Reworking a Nanobody Against Thioredoxin, Change by Change

The target is thioredoxin from Acidaminobacter, shown here as a sequence that may be one domain of the protein. Thioredoxins are small proteins that reduce disulfide bonds in other proteins.

Target sequence: MPNLMIPIESKAHLTQLLESEEILVVYFSSVDCSVCHSVRPKLEALLSEVPVKIAQVESTKFVDIAGQHLIFAMPTVLIFQEGKEILRESRFIDFQKIERLMSLAFD

The binder is a nanobody, a single antibody domain that usually grips its target with three loops, CDR1, CDR2 and CDR3. Residues in both chains are numbered in order from the first one shown.

Starting nanobody: QVQLQESGGGLVQPGGSLRLSCAASGSTISDYTVGWYRQAPGKQREPVAISRVGASPRYAEPVKGRFTISRDNAQNKVYLQMNSLKPEDTAVYYCWLFNRRTGLDSWGQGTQVTVSS

The two are predicted to dock like this:
Amino acid sequence: MPNLMIPIESKAHLTQLLESEEILVVYFSSVDCSVCHSVRPKLEALLSEVPVKIAQVESTKFVDIAGQHLIFAMPTVLIFQEGKEILRESRFIDFQKIERLMSLAFD
Amino acid sequence: QVQLQESGGGLVQPGGSLRLSCAASGSTISDYTVGWYRQAPGKQREPVAISRVGASPRYAEPVKGRFTISRDNAQNKVYLQMNSLKPEDTAVYYCWLFNRRTGLDSWGQGTQVTVSS
């Protein structure tokens, strides 16, 4: 703790995390997105007790990753379980929904 | 709208202790996630200690065992007890509150902590 975000360095890096982690949180953001800067500490704090990694994708740098995951708004939080997308929250993140999902996943 | 005021920073020798306080006004803090962050010169702001409602506090690895976050909901205050201080702990320390129900947060203005011989 805390669950600091892991900056994604390549598509292969994200693929490796999706394959290795039972549950992975993926945070799509950009450096010029003010809402993204506000959301980042909230997400990190929310997940501080949860044994998950948070991958951060700089969406303006990795347009192919953002496109493949159909990212049309910033910020977007995706949660994967065993490589399958099980949650998608965009723009106005529902932190209680994320918290409830994590509680059920690690009960 | 919650407003935050930190206090208790200062100059201290290595190995010394400080207690930071954060007074909140404008709302009660009982349902908030509370935290302390710090920013050293030339570094990005980083989390130090986080306390969620209903959970044990969590600490950044460099401060684990030395720092303790606590809160007093009746007085609407958050504290950071800092023991065994090191020069690496030199930073501006910020109090942070986050309401997960509304998605809103607040930051204090910061208090300087300097650990130097």

Every structure and every verdict on binding below comes from a computer model; nothing has been measured at the bench.

In the starting model, CDR2 and CDR3 do most of the work, with help from the framework. On the CDR2 side, the binder's P47 rests against the target's P2 and L4, I50 against A45, A55 against E49, and R58 against M1 and S48. The binder's R52 hydrogen-bonds to the backbone of L46 and forms salt bridges with E49 and E99. On the CDR3 side, W96 covers the target's P41, K42 and A45, while F98 sits on K42 and F95. R100 contacts L46 and pairs with the negative charge of E99, D105 pairs with the positive charge of K42, and the backbone of G103 hydrogen-bonds to K42. The framework residues Y37 and W107 both touch P41.

Each mutant below is compared with the parent, the best design so far. A mutant that comes out ahead becomes the new parent; otherwise the parent stays.

Mutant 1. The changes are R100->E and D105->N, both in CDR3. Predicted affinity decreases sharply, and the parent stays. In the parent, R100 pairs with the target's E99 and D105 with its K42. The model finds no placement for the mutant that it trusts, so no new contacts can be read. Charge is a plausible reason: E100 would bring a negative charge towards the negative E99, and N105 gives up the charge that pairs with K42. The two changes came together, so their shares are unknown.

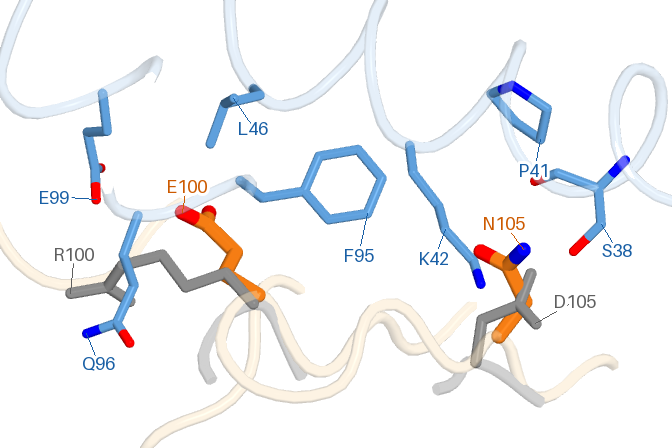
The binder changes R100->E and D105->N, old side chains in gray and new ones in orange, laid onto the parent's pose near the target's K42, L46, F95 and E99 in blue. Here and below, any dashes link polar atoms that lie close in one sampled model; the text counts only contacts that most of the models share.

Mutant 2. Here R58->N in CDR2 is combined with L104->G in CDR3. The mutant comes out far ahead in the prediction and becomes the new parent. R58 lay against the target's M1 and S48. The shorter N58 still touches M1, adds contact with E49, and hydrogen-bonds to S48 and to the backbone of M1. Residue 104 only grazes K42 before and after. Nearby, the binder's I50 now also reaches P2 and R52 hydrogen-bonds to the backbone of S48, while A55 loses E49. A compact polar side chain probably suits this polar edge of the target, but no mutant separates the two changes.

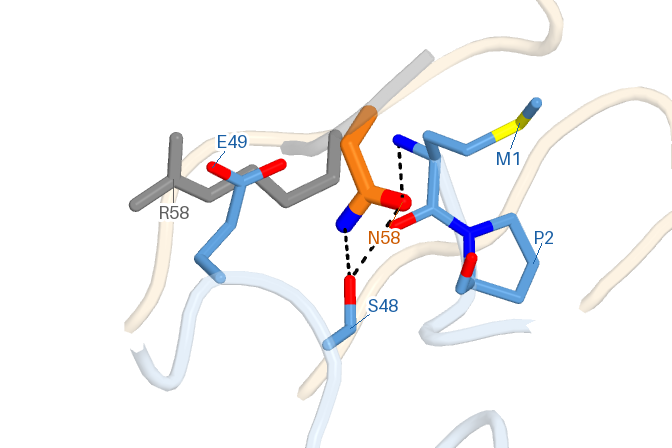
The binder change R58->N, beside the target's M1, P2, S48 and E49.

Mutant 3. The single change is R101->S, in CDR3. It comes out behind in the prediction, by a clear but not large margin, so the parent stays. R101 lies along the target's Q96, whereas S101 hardly reaches it. The simplest reading is size: serine is too short to cover Q96 as arginine does.

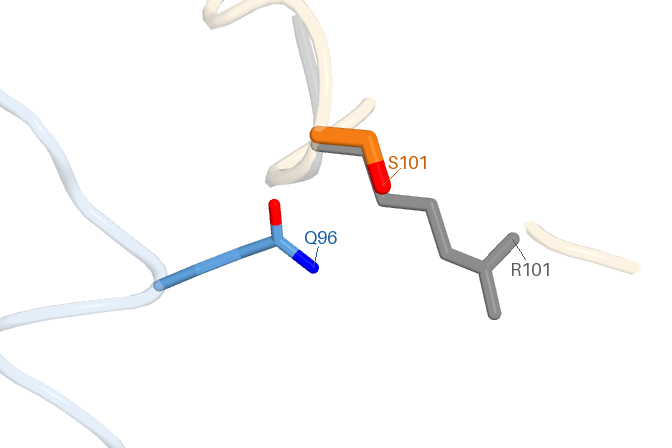
The binder change R101->S, beside the target's Q96.

Mutant 4. This one carries R101->W and G103->T, both in CDR3. Predicted affinity falls a long way, and the parent is kept. The parent has R101 against the target's Q96 and the backbone of G103 hydrogen-bonded to K42. The mutant's pose is too uncertain to show what replaces them. Both new side chains are bulkier than the ones they replace, which may crowd the loop, but the pair cannot be split into separate effects.

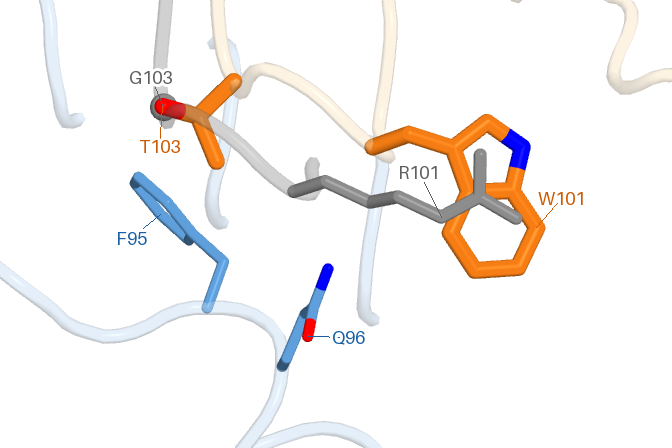
The binder changes R101->W and G103->T, near the target's F95 and Q96.

Mutant 5. T33->R in CDR1 is paired with F98->M in CDR3. The result is far behind the parent in the prediction, and the parent remains. T33 has only a slight contact with the target's A45, while F98 sits on K42 and F95. The model offers no dependable pose for the mutant. Methionine is greasy but lacks phenylalanine's aromatic ring, which may matter beside F95. The new arginine could contribute too.

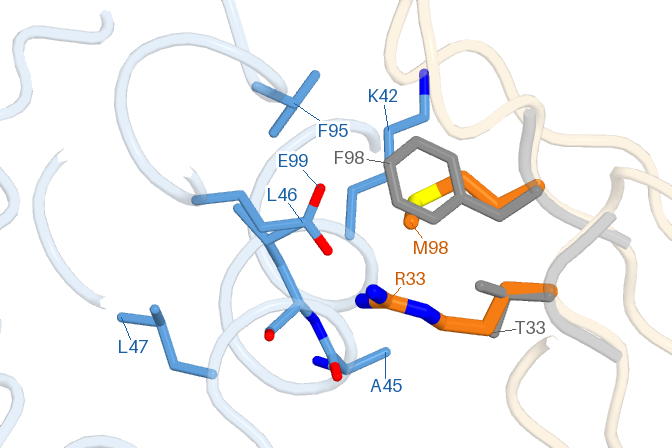
The binder changes T33->R and F98->M, laid onto the parent's pose near the target's K42, A45, F95 and E99.

Mutant 6. G103->L is the only change, in CDR3. Predicted affinity drops heavily, so the parent is unchanged. G103 meets the target's K42 through a backbone hydrogen bond, and with leucine in its place the model no longer settles on a reliable pose. Glycine has no side chain, so the likely problem is the bulk that leucine adds where the backbone comes close to the target.

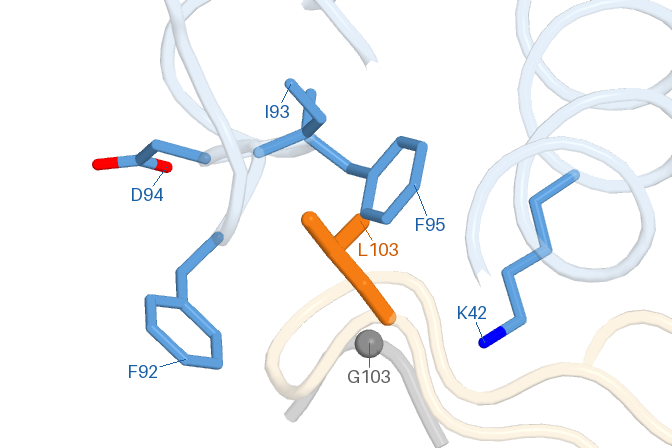
The binder change G103->L, laid onto the parent's pose near the target's K42, D94 and F95.

Mutant 7. The change is R100->V, in CDR3. It comes out far ahead in the prediction and is the parent from here on. R100 touched the target's L46 and E99 and formed a salt bridge with E99. V100 gives up that salt bridge, keeps L46, and gains contact with F95 and Q96. A compact greasy side chain appears to suit the greasy surface of L46 and F95 better than a long charged one, even at the cost of a charge pair.

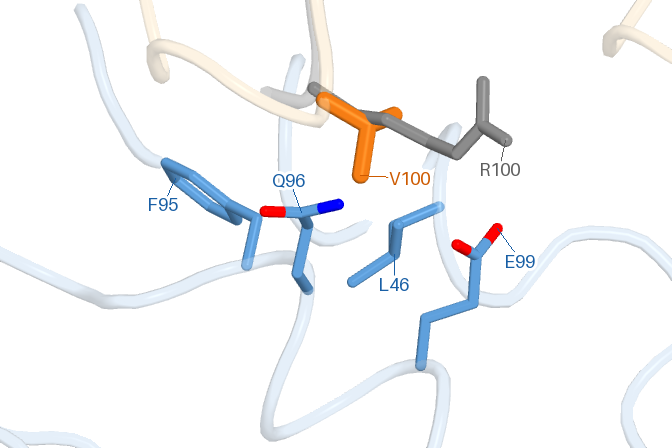
The binder change R100->V, beside the target's L46, F95, Q96 and E99.

Mutant 8. D105->N, in CDR3, is tried by itself. The mutant lands far behind the parent in the prediction and is not carried forward. D105 touches the target's K42 and forms a salt bridge with it. No trustworthy pose emerges with N105. Asparagine is close to aspartate in size but has no charge, so the lost salt bridge is the likely reason.

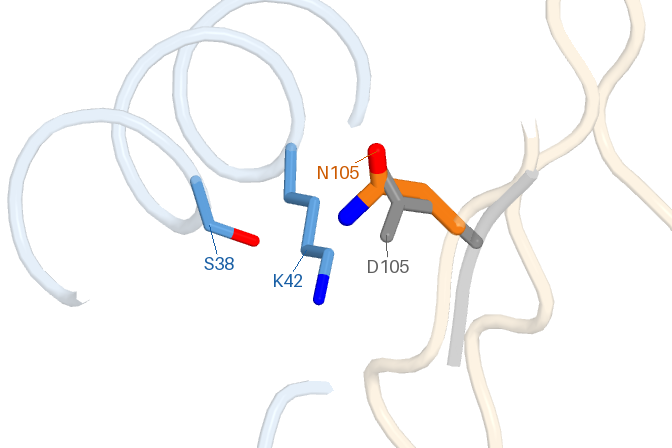
The binder change D105->N, laid onto the parent's pose near the target's S38 and K42.

Mutant 9. Y59->F in CDR2 comes with V100->N in CDR3. Predicted affinity decreases by a large margin, and the parent holds. Residue 59 grazes the target's M1 with either side chain. V100 covers L46, F95 and Q96; N100 keeps only L46 and hydrogen-bonds to E99, while the binder's R52 gains a salt bridge with E99. These new polar contacts do not make up the difference in the prediction. Polar asparagine may fit the greasy surface poorly, though Y59->F came along with it.

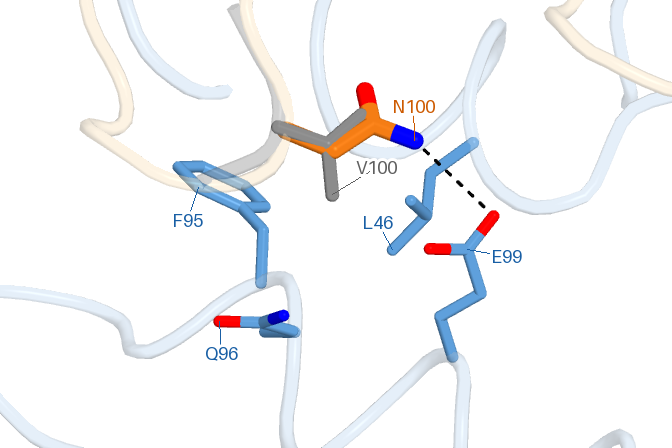
The binder change V100->N, beside the target's L46, F95, Q96 and E99.

Mutant 10. The changes are Y59->W in CDR2 and F98->W in CDR3. This mutant is far behind in the prediction, leaving the parent in place. W98 still sits on the target's K42 and F95, as F98 did, and residue 59 moves from grazing M1 to grazing P2. The whole pose shifts, however: the binder's P47 loses P2 and L4, and R52 loses its packing on L46 while gaining polar contacts with A45 and E99. Tryptophan's extra size may force the shift, but either change could be responsible.

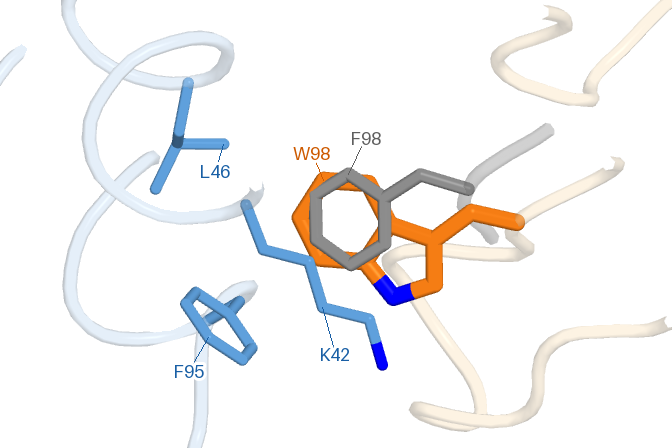
The binder change F98->W, beside the target's K42, L46 and F95.

Mutant 11. R52->Q, in CDR2, is the sole change. Predicted affinity goes down steeply; the parent stays. In the current parent, R52 lies on the target's L46 and hydrogen-bonds to the backbone of S48. The model gives no firm pose for Q52. Glutamine can also hydrogen-bond, but it is shorter and uncharged, so it may not span both contacts.

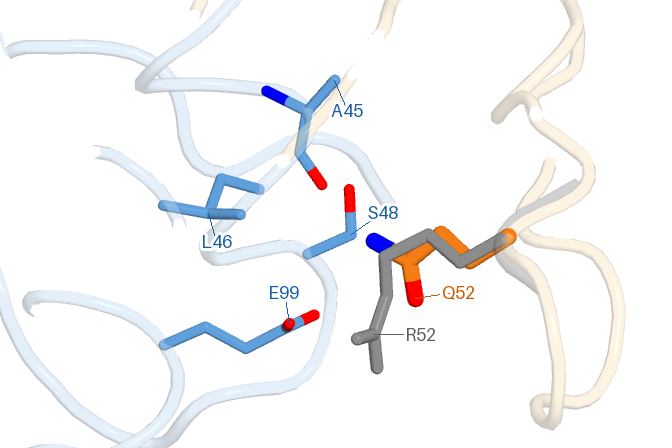
The binder change R52->Q, laid onto the parent's pose near the target's A45, L46, S48 and E99.

Mutant 12. Y59->K in CDR2 and F98->L in CDR3 are made together. The mutant comes out well behind the parent in the prediction and is dropped. K59 has no lasting contact with the target. L98 keeps K42 but loses F95, and the pose shifts, costing the binder's P47 its contact with L4 and N58 its contacts with M1 and E49. Some new contacts form elsewhere, including I50 with S48. Leucine has no aromatic ring to set against F95, a possible reason, but the effect of K59 is not separated.

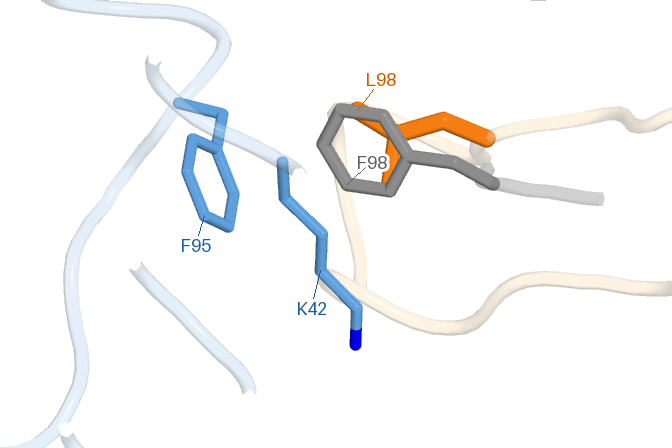
The binder change F98->L, beside the target's K42 and F95.

Mutant 13. The change is I50->A, in CDR2. It fares far worse than the parent in the prediction, which is therefore retained. I50 fills the space against the target's P2 and A45, and the model cannot place the alanine mutant with confidence. Alanine is also nonpolar but much smaller, so lost greasy contact is the likely cause.

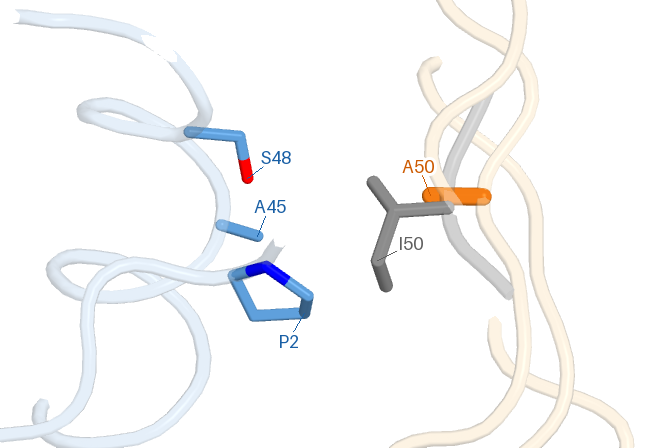
The binder change I50->A, laid onto the parent's pose near the target's P2, A45 and S48.

Mutant 14. T102->R is introduced in CDR3. Predicted affinity drops by a wide margin, and the parent is kept. T102 has no lasting contact with the target, and the mutant has no reliable pose to inspect. The contacts do not explain this result.

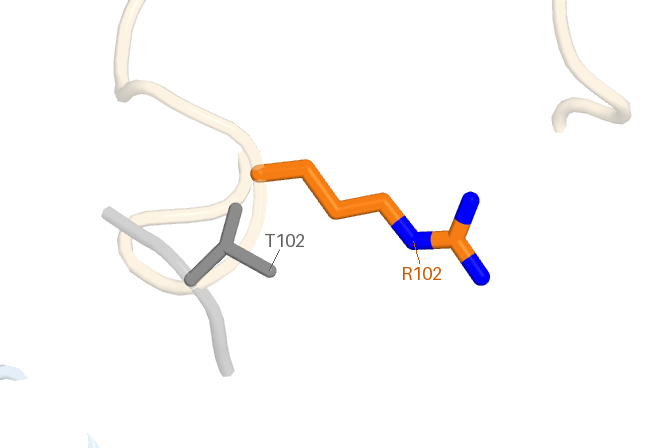
The binder change T102->R, laid onto the parent's pose, with no target residue close enough to be drawn.

Mutant 15. R52->K in CDR2 is joined by D105->E in CDR3, and both changes preserve charge. Even so, the mutant comes out far behind in the prediction, and the parent stands. K52 trades the parent's contacts with L46 and the backbone of S48 for a hydrogen bond to the backbone of L46 and a salt bridge with E99. E105 still touches K42 but loses the salt bridge, hydrogen-bonding to S38 instead. Keeping the charge is apparently not enough when the side chain's size and shape change, though the two effects cannot be separated.

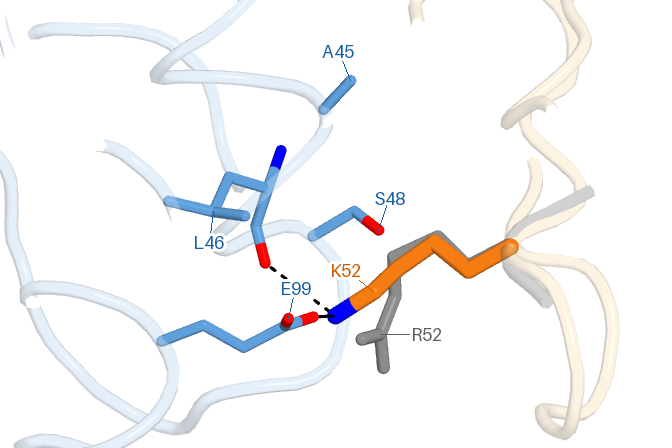
The binder change R52->K, beside the target's A45, L46, S48 and E99.

Mutant 16. F98->Y is made alone, in CDR3. The mutant is far behind the parent in the prediction and is set aside. F98 rests on the target's K42 and F95, and the pose with Y98 is not dependable. Tyrosine keeps the aromatic ring and adds a polar hydroxyl group, so that small addition may be what this greasy contact does not accommodate.

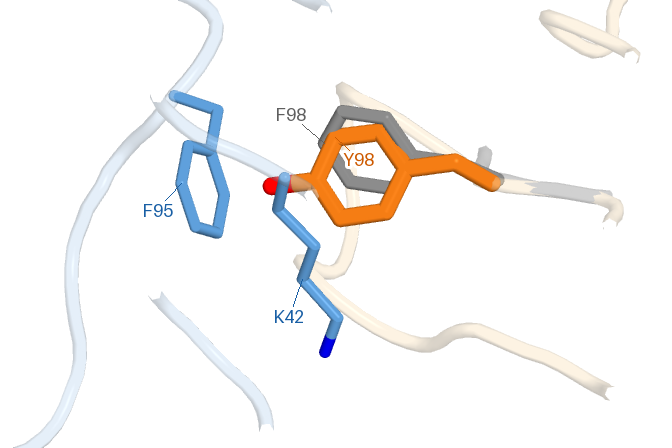
The binder change F98->Y, laid onto the parent's pose near the target's K42 and F95.

Mutant 17. F98->T and T102->P, both in CDR3, come as a pair. Predicted affinity decreases greatly, with no change of parent. F98 covers K42 and F95, T102 touches nothing lastingly, and the mutant's pose cannot be trusted. Threonine is smaller and more polar than phenylalanine and would cover less of F95, but proline may also restrict the loop.

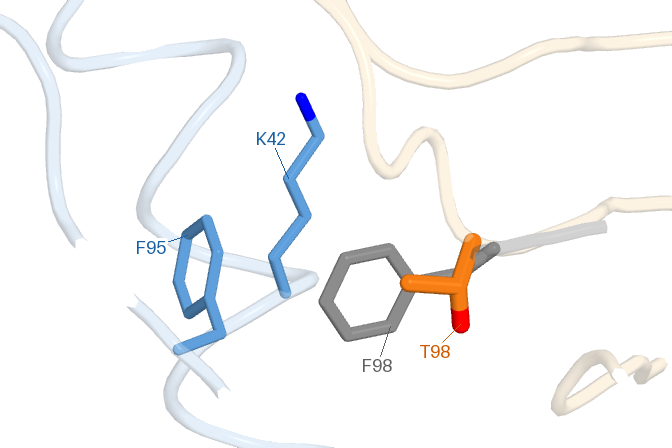
The binder change F98->T, laid onto the parent's pose near the target's K42 and F95.

Mutant 18. The change is F98->I, alone in CDR3. It comes out far behind in the prediction, so the parent is not replaced. Again F98's contacts with K42 and F95 are at stake, and again no clear pose appears. Isoleucine is greasy but not aromatic, which suggests that greasiness alone does not meet the need here.

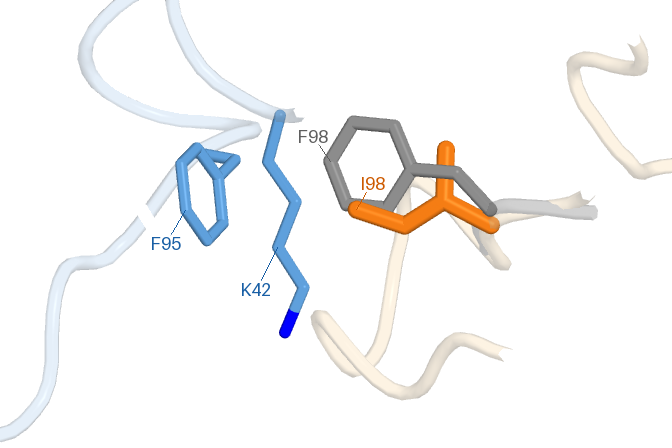
The binder change F98->I, laid onto the parent's pose near the target's K42 and F95.

The overall best is therefore the design from mutant 7, which carries R58->N, L104->G and R100->V and is predicted to bind far better than the start.

Final nanobody: QVQLQESGGGLVQPGGSLRLSCAASGSTISDYTVGWYRQAPGKQREPVAISRVGASPNYAEPVKGRFTISRDNAQNKVYLQMNSLKPEDTAVYYCWLFNVRTGGDSWGQGTQVTVSS

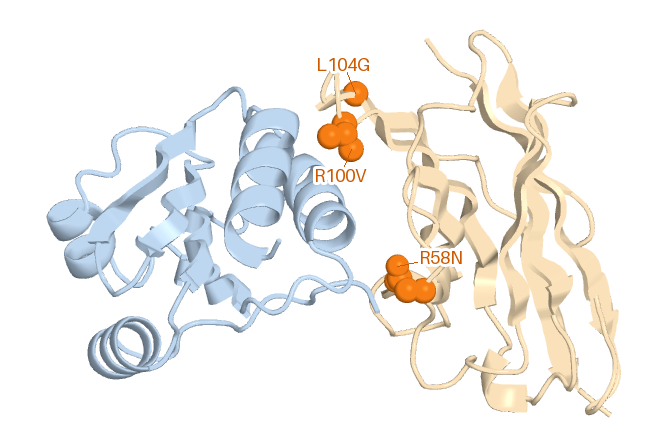
The whole final complex, with the target in pale blue, the binder in pale orange, and the side chains that differ from the start as orange spheres.

What does this target want from a binder? The predictions favor a greasy center with a few exact polar contacts around it. At position 98, facing the target's K42 and F95, they favor phenylalanine itself: tyrosine and isoleucine fail alone, and methionine, tryptophan, leucine and threonine fail alongside other changes. At position 100, a compact greasy valine over L46, F95 and Q96 is favored over arginine; asparagine and glutamate also do poorly, though never tested alone. Position 50 needs more bulk than alanine to fill the space by P2 and A45.

The polar positions are just as particular. D105 should keep its negative charge opposite K42, and glutamate is a doubtful substitute. R52 should stay arginine: glutamine fails alone, and lysine fails alongside D105->E. Position 103 favors glycine, whose backbone meets K42; leucine fails there alone, threonine in a pair. R101 is better than serine over Q96, by a smaller margin. N58 appears to suit M1 and E49, but its benefit was never separated from that of L104->G.

Two cautions remain. T102 touches nothing, yet arginine there is predicted to be costly, so a residue without contacts is not automatically free to change. The binder's P47, W96 and W107 also touch the target but were never varied, so the sensible course is to leave them alone until they are tested. Whether the final design binds at all is for the laboratory to show.